Q: The target is YtrA, an HTH-type transcriptional repressor from Bacillota: MQLKDQIKCAIATGRLRPGEQLPTVRQLAVELRINPNTVSRVYSELEREGLLATRQGKGSFVQEKNVVSPALPVLEKLIDDLLVRALELGFSIDQVMDILQKKVKEAEPIGPEKGKRE

The starting nanobody is: QVQLQESGGGLVQPGGSLRLSCAASGRLGGILSVSWFRQAPGKEREFVAVAGWRFGLIFYADSVQGRFTVSRDDAKNTVYLQMNSLKPEDTAVYYCAILRRISDDDLEEYWGQGTQVTVSS

The predicted pose of the binder on its target:
């Protein structure tokens, strides 16, 4: 699911911070030119996954608590596997970091300060 | 009041790549999203991709997902469409559009003039 994955990425990269309020279903549907029902379903799914919390009358928010303790070992293992696989494919750690940084930059509205100087 | 200029189109072989640019100028406050559309000869204009402005949320048409990538350079007020693994069916005039909030209840949409992409052997 494209929108669901995009919101997860925004949370992971810090574009959406813990406790931050998401646009309402209607607002986001207008901004992205998509069906409000799609937005509503995605918000509900992310809430069931523990990434969003709904406050009655106030909307949807990024989960404030760092609930990564059950999931942190899983993430660490995924990153370990990524690094091993990248090295097996012939990429250096520097190349992996460059690719990761580029992907994070493509999701942000503003480039890094260092890039601006060049 | 907002001007959009697409560039980067051209002729490319199937499987090739192109990077389109959409440079924006004028009064750019209140942008909600930037979109890419395309129109092939004899067909209706179709959605390609949209990038929400505040949080960078991106949505692609199914036909281009995995092949096209949207990015932006806020210092240059420019949005890019990187098109990889191009197919003859991607041949079209590509347009960028900005959705801008003027007031709480007033939205305006601005369009560029388009750039031609032709995928042919």
């Amino acid at each position: 699911m494209q929108l669901k994955d995009q919101i997860k990425c925004a949370i992971a990269t810090g574009r959406l911070r813990p406790g931050e309020q998401l646009p309402t279903v209607r607002q986001l549907a207008v901004e992205l030119r998509i069906n409000p029902n799609t937005v509503s379903r995605v918000y509900s799914e992310l809430e069931r996954e523990g990434l969003l919390a709904t406050r009655q009358g106030k909307g949807s928010f990024v989960q404030e608590k760092n609930v990564v303790s059950p999931a942190l070992p899983v993430l660490e293992k995924l990153i370990d596997d990524l690094l091993v696989r990248a090295l097996e494919l012939g990429f250096s750690i520097d190349q992996v970091m460059d690719i990761l940084q580029k992907k994070v930059k493509e999701a942000e509205p503003i480039g890094p300060e260092k890039g601006k100087r060049e | 009041q907002v001007q959009l200029q697409e560039s980067g189109g051209g002729l490319v072989q199937p499987g090739g790549s192109l990077r389109l640019s959409c440079a924006a100028s004028g009064r750019l406050g209140g942008i909600l999203s930037v979109s890419w559309f395309r129109q092939a000869p004899g067909k209706e204009r179709e959605f390609v991709a949209v990038a929400g402005w505040r949080f960078g949320l991106i949505f692609y048409a199914d036909s281009v997902q995995g092949r096209f990538t949207v990015s932006r350079d806020d210092a240059k007020n420019t949005v890019y469409l990187q098109m990889n693994s191009l197919k003859p069916e991607d041949t079209a005039v590509y347009y960028c559009a900005i959705l801008r909030r003027i007031s709480d209840d007033d939205l305006e949409e601005y369009w560029g003039q388009g750039t031609q992409v032709t995928v042919s052997s």

How does it sit?

A: All structures and outcomes here are computed predictions, not assay results. Numbering runs sequentially along each chain. The binder's CDR2 lays Val50, Phe55, Leu57 and Phe59 across a largely hydrophobic patch. CDR1 meets target Glu31, while binder Ser35, Phe37 and Glu109 surround target Arg33. This design is the baseline until a superior one displaces it.

Q: What comes of alanine in place of Ser35 and asparagine in place of Leu57?

A: Ser35 hydrogen-bonds to target Arg33, and Leu57 rests against target Gln6, Ile7 and Leu28. Computed binding goes down sharply, with no reliable pose. A polar amide probably suits the leucine's greasy site poorly, though neither replacement is isolated.

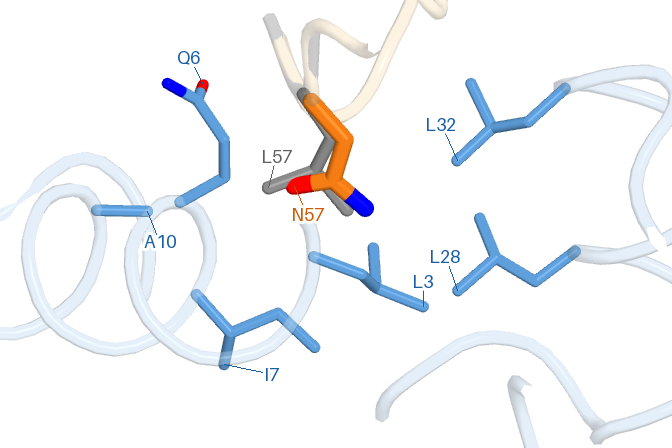
Asparagine (orange) in place of Leu57 (gray), overlaid on the baseline pose near target Gln6, Ile7 and Leu28 (blue). The close-ups each come from a single predicted structure, whose polar contacts are dashed; only those that persist from model to model count as bonds in the text.

Q: And tryptophan in place of Phe55, with glutamine in place of Phe59?

A: Phe55 touches target Leu16, Glu20 and Pro23 and makes a backbone hydrogen bond to Arg15; Phe59 touches target Gln2 and Ile34. Computed binding is about level. Trp55 adds a hydrogen bond to target Glu20, but the pose shifts and framework bonds to target Gln2 disappear, so gains may offset losses.

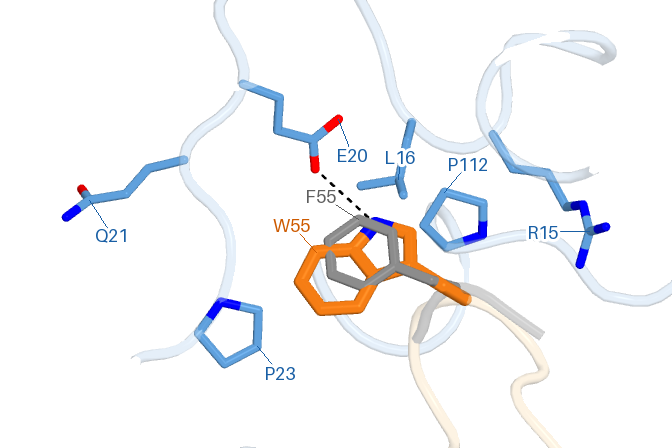
Tryptophan in place of Phe55, beside target Arg15, Glu20 and Pro23.

Q: What if tryptophan in place of Phe55 comes with arginine in place of Gly56?

A: Like Phe55, Gly56 has a backbone bond to target Arg15. The prediction hardly changes. Both bonds go as the binder shifts, but Trp55 reaches target Glu31 and Arg56 lies against target Arg15 and Ile110, perhaps compensating.

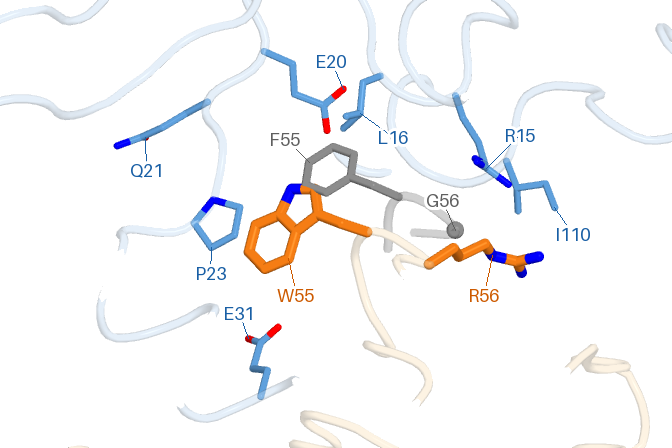
Tryptophan in place of Phe55 and arginine in place of Gly56, near target Arg15, Glu31 and Ile110.

Q: How about phenylalanine in place of binder Leu32 and proline in place of Leu99?

A: These leucines touch target Glu31 and Val30, respectively. The variant is predicted to bind far worse and cannot be placed confidently. Proline may distort CDR3, or the ring may crowd CDR1.

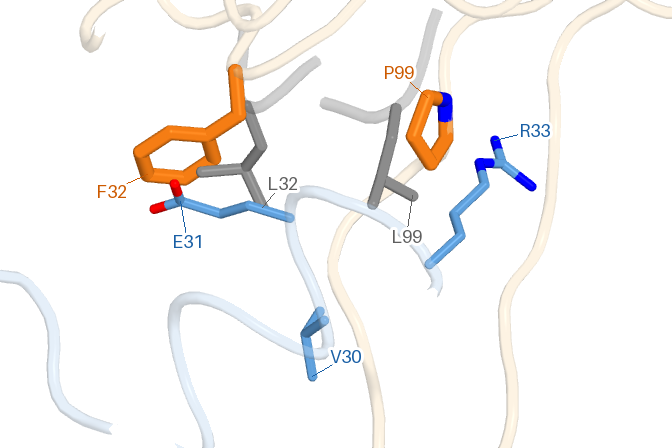
Phenylalanine in place of binder Leu32 and proline in place of Leu99, overlaid near target Val30 and Glu31.

Q: Next, tyrosine in place of both binder Leu32 and Gly56, with serine in place of Leu57?

A: The originals meet target Glu31, Arg15 and the patch around Ile7. The result is far inferior by the score, with no dependable pose. Serine plausibly leaves that patch uncovered, and the tyrosines may not fit.

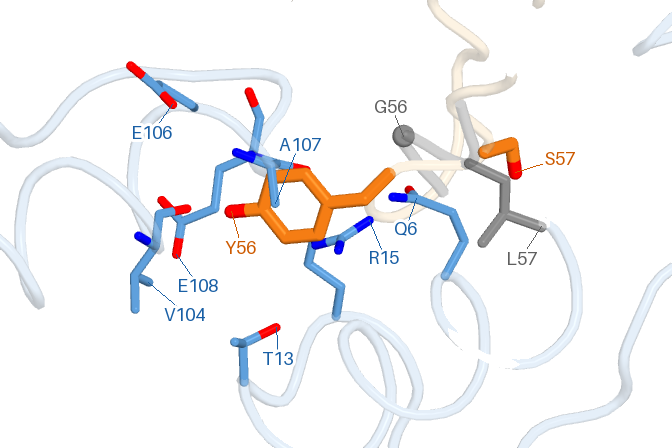
Serine in place of Leu57 and tyrosine in place of Gly56, overlaid near target Gln6 and Arg15.

Q: What about asparagine in place of Val50 and threonine in place of Ile58?

A: Val50 contacts target Leu32, and Ile58 has a backbone bond to target Gln6. Computed binding goes down, and the pose is uncertain. Burying an amide against leucine is a likely cost.

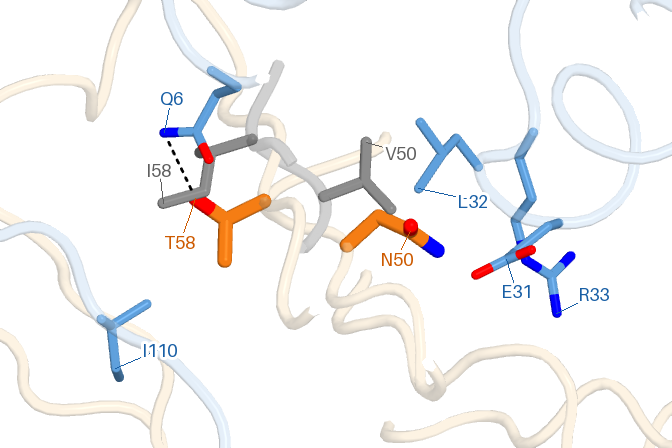
Threonine in place of Ile58 and asparagine in place of Val50, near target Gln6 and Leu32.

Q: And tyrosine in place of Gly52, with aspartate in place of Gly56?

A: Gly52 grazes target Leu32, while Gly56 bonds to target Arg15. This pair is predicted to bind much worse. No convincing pose emerges, possibly because the loop lacks room or flexibility for these side chains.

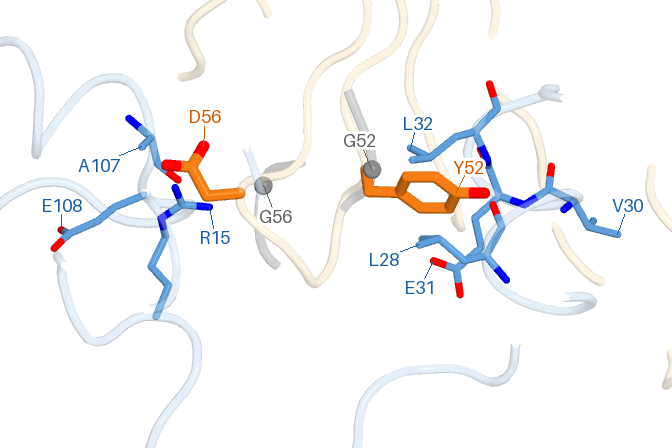
Tyrosine in place of Gly52 and aspartate in place of Gly56, overlaid near target Arg15 and Leu32.

Q: What follows from threonine in place of Arg54, phenylalanine in place of Leu57 and aspartate in place of Glu109?

A: Arg54 and Glu109 form salt bridges with target Glu20 and Arg33, respectively; Leu57 covers target Gln6, Ile7 and Leu28. Computed binding goes up, and all three replacements enter the baseline. In a shifted pose, Phe57 additionally reaches target Leu3 and Leu32, binder Trp53, Thr54 and Phe55 make backbone bonds to target Glu31, and Asp109 keeps the bridge. Fuller hydrophobic coverage and the new bonds probably outweigh the lost Glu20 pairing, though the credit cannot be divided.

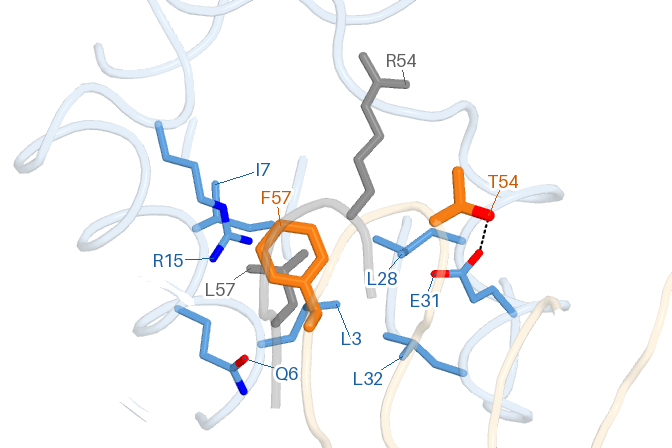
Phenylalanine in place of Leu57 and threonine in place of Arg54, near target Leu3, Glu31 and Leu32.

Q: Then tyrosine in place of binder Leu32, arginine in place of Phe55 and isoleucine in place of Phe57?

A: Binder Leu32 now only brushes target Val30 and Glu31. Phe55 lies on target Pro23, Gln27, Leu28 and Glu31, and Phe57 fills the neighboring patch. Computed binding falls steeply, leaving no trustworthy pose. Removing both rings probably strips away much of the hydrophobic contact.

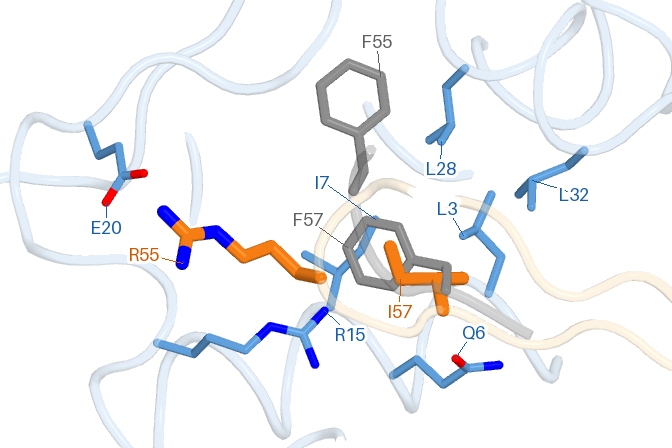
Arginine in place of Phe55 and isoleucine in place of Phe57, overlaid near target Ile7, Arg15 and Leu28.

Q: How do lysine in place of Ser35 and methionine in place of Phe55 fare?

A: Ser35 bonds to target Arg33, and Phe55 sits by target Pro23 and Glu31. By the score the variant is far inferior, and its placement is unresolved. Lysine may repel the arginine, while methionine lacks the ring's flat face.

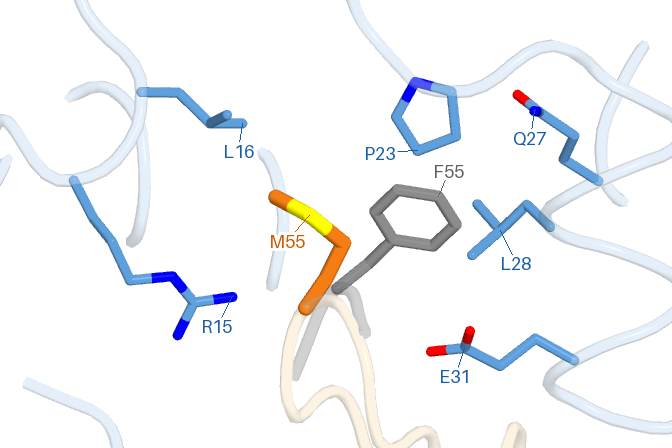
Methionine in place of Phe55, overlaid near target Pro23, Gln27 and Glu31.

Q: And alanine in place of Ile58, with proline in place of Leu107?

A: Ile58 has its backbone bond to target Gln6, and Leu107 skims target Val30. The design is predicted to bind better and becomes the baseline. Both contacts persist, while a shift brings binder Phe47 against target Arg33. The replaced residues' own contacts do not explain the gain.

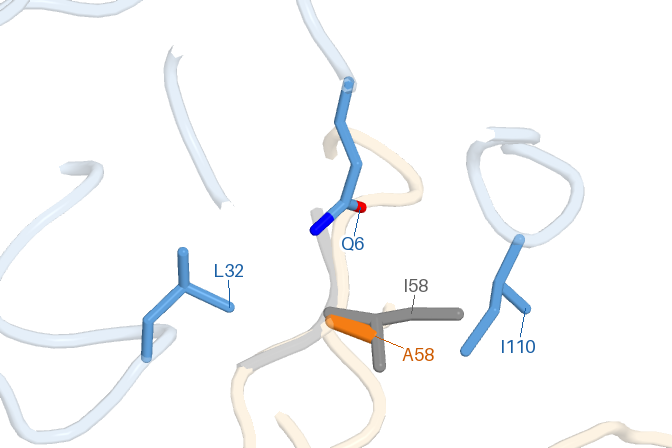
Alanine in place of Ile58 near target Gln6, with the previous binder overlaid on the new pose.

Q: What about asparagine in place of Ser35 and isoleucine in place of Leu99?

A: Ser35 bonds to and leans on target Arg33; Leu99 touches target Val30. Computed binding goes down. Ile99 now meets Arg33, but Asn35 scarcely reaches it, and binder Phe37 and Phe47 lose contact with it. The arginine's seat seems disturbed.

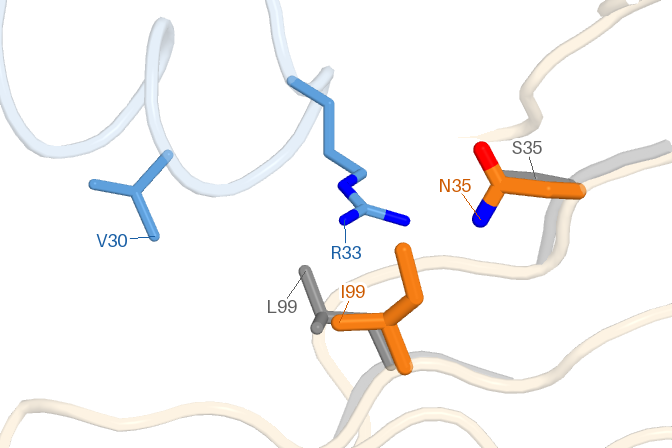
Isoleucine in place of Leu99 and asparagine in place of Ser35, near target Val30 and Arg33.

Q: Suppose a round puts arginine in place of Thr54, leucine in place of Phe57 and threonine in place of Ala58?

A: Thr54 bonds to target Glu31, Phe57 covers target Leu3 and its neighbors, and Ala58 bonds to target Gln6. The variant is predicted to bind worse. The pose shifts, the bridge to target Glu20 returns and Thr58 adds a bond to Gln6. These apparently cannot repay losing the Leu3 contact and Thr54's bonds.

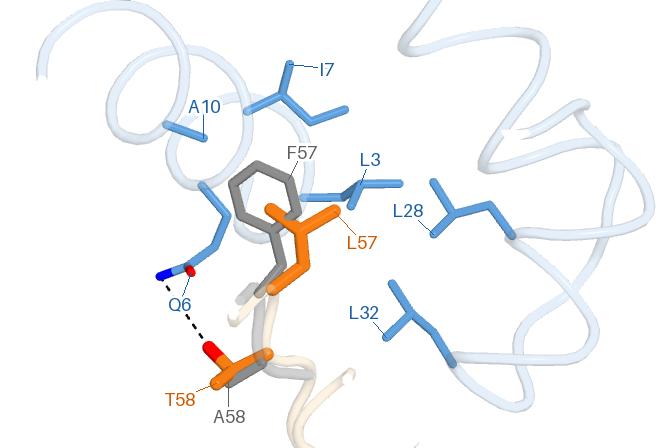
Leucine in place of Phe57 and threonine in place of Ala58 near target Leu3 and Gln6, with the previous binder overlaid on the new pose.

Q: And aspartate in place of Trp53, tyrosine in place of Ala97 and glutamine in place of Asp109?

A: Trp53 has a backbone bond to target Glu31. Ala97 just reaches target Arg33, with which Asp109 pairs. Computed binding drops heavily, without a credible pose. Likely costs include putting an acid near Glu31, crowding Arg33 and removing its countercharge.

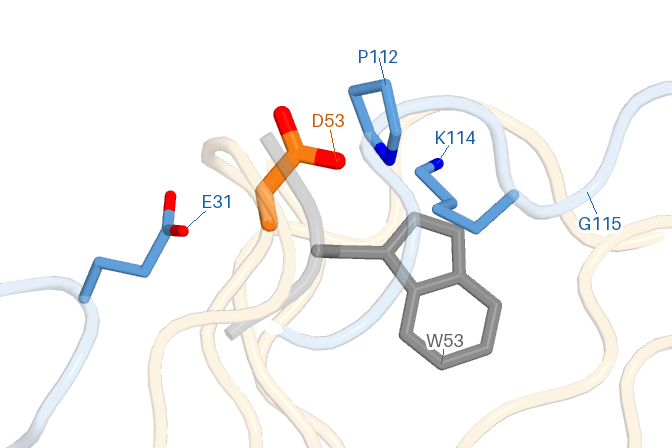
Aspartate in place of Trp53, overlaid near target Glu31 and Lys114.

Q: What of glycine in place of Ser35 and threonine in place of Ala58?

A: Ser35 engages target Arg33, and Ala58 has the backbone bond to target Gln6. The result is superior by the score, so both join the baseline. Gly35 makes no lasting contact, while Thr58 keeps the backbone bond and adds a side-chain bond to Gln6. That hydroxyl may help, but it also appears in inferior variants, so glycine may contribute too.

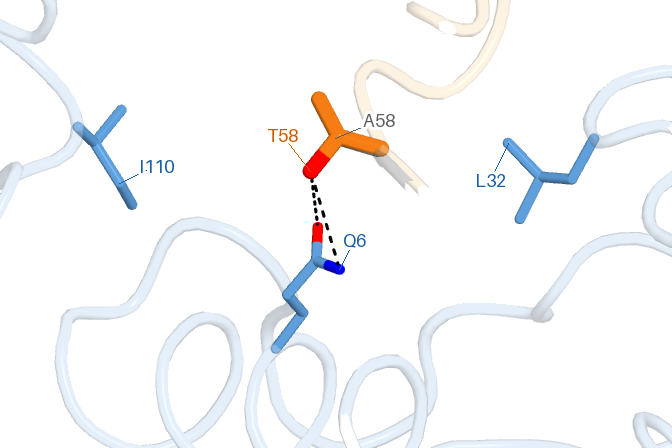
Threonine in place of Ala58, near target Gln6, Leu32 and Ile110.

Q: How about phenylalanine in place of binder Leu32 and glycine in place of Phe55?

A: The leucine lightly brushes target Val30 and Glu31. Phe55 rests on target Pro23, Gln27 and Glu31, with backbone bonds to Arg15 and Glu31. Predicted binding is far worse, with no settled pose. Glycine presumably removes that packing and loosens CDR2.

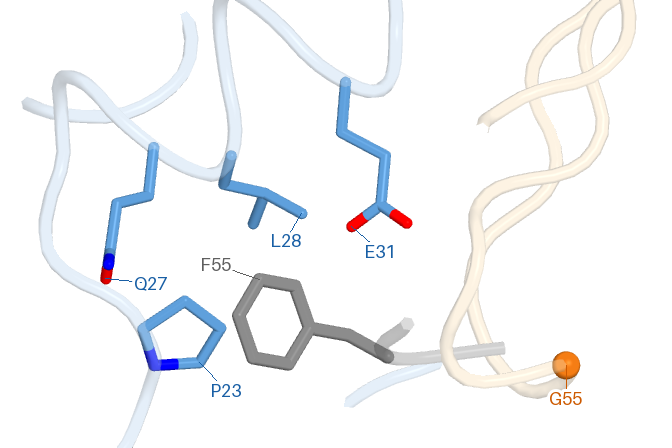
Glycine in place of Phe55, overlaid near target Pro23, Gln27 and Glu31.

Q: And glycine in place of Ser33, with asparagine in place of Thr58?

A: Binder Ser33 hydrogen-bonds to the backbone of target Glu31, and Thr58 bonds to target Gln6. Computed binding goes far down, and the arrangement is unclear. Losing serine's hydroxyl may unmoor CDR1, and asparagine may not reproduce threonine's geometry.

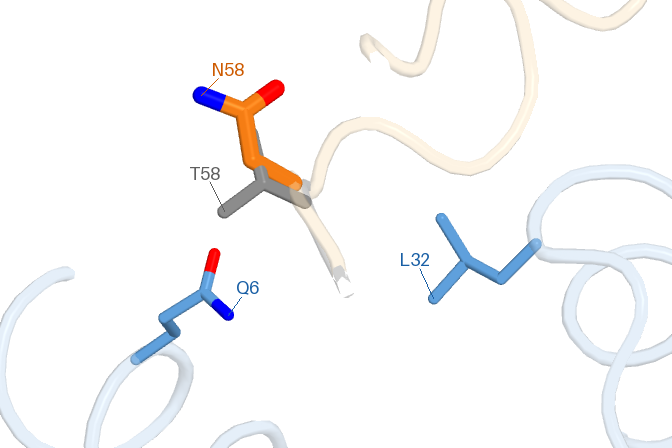
Asparagine in place of Thr58, overlaid near target Gln6 and Leu32.

Q: Which design is best overall?

A: The one carrying Gly35, Thr54, Phe57, Thr58, Pro107 and Asp109: QVQLQESGGGLVQPGGSLRLSCAASGRLGGILSVGWFRQAPGKEREFVAVAGWTFGFTFYADSVQGRFTVSRDDAKNTVYLQMNSLKPEDTAVYYCAILRRISDDDPEDYWGQGTQVTVSS

It is predicted to bind far better than the start, with moderate confidence in its interface.

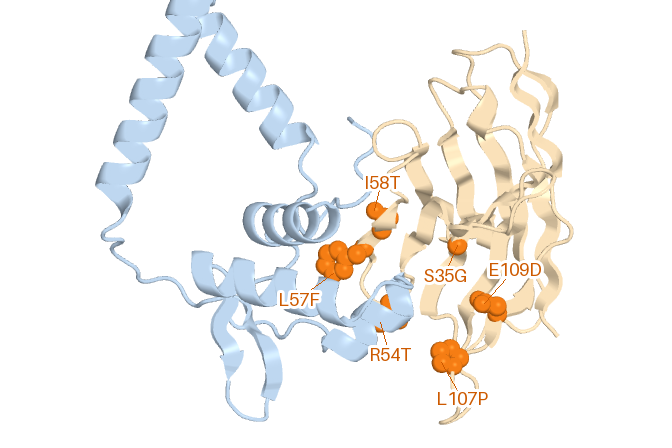
The final complex, with the target pale blue, the binder pale orange and side chains that differ from the start as orange spheres.

Q: So what does this target want from a binder?

A: The predictions favor an interface carried by CDR2, though every replacement comes in combination, so individual preferences are inferred. They favor aromatic rings at binder positions 55, beside target Pro23, and 57, over target Leu3, Ile7, Leu28 and Leu32, with nonpolar Val50 nearby. Hydrogen bonds frame this patch: binder Ser33 and residues 53 to 55 hold target Glu31, and Thr58 holds target Gln6. For target Arg33, they favor an acid at binder position 109, the ring of Phe37 and a small residue at 35. They disfavor combinations that put polar side chains at 50 or 57, remove the ring at 55, add bulk at binder positions 32, 35 or 52, or take away the charge at 109.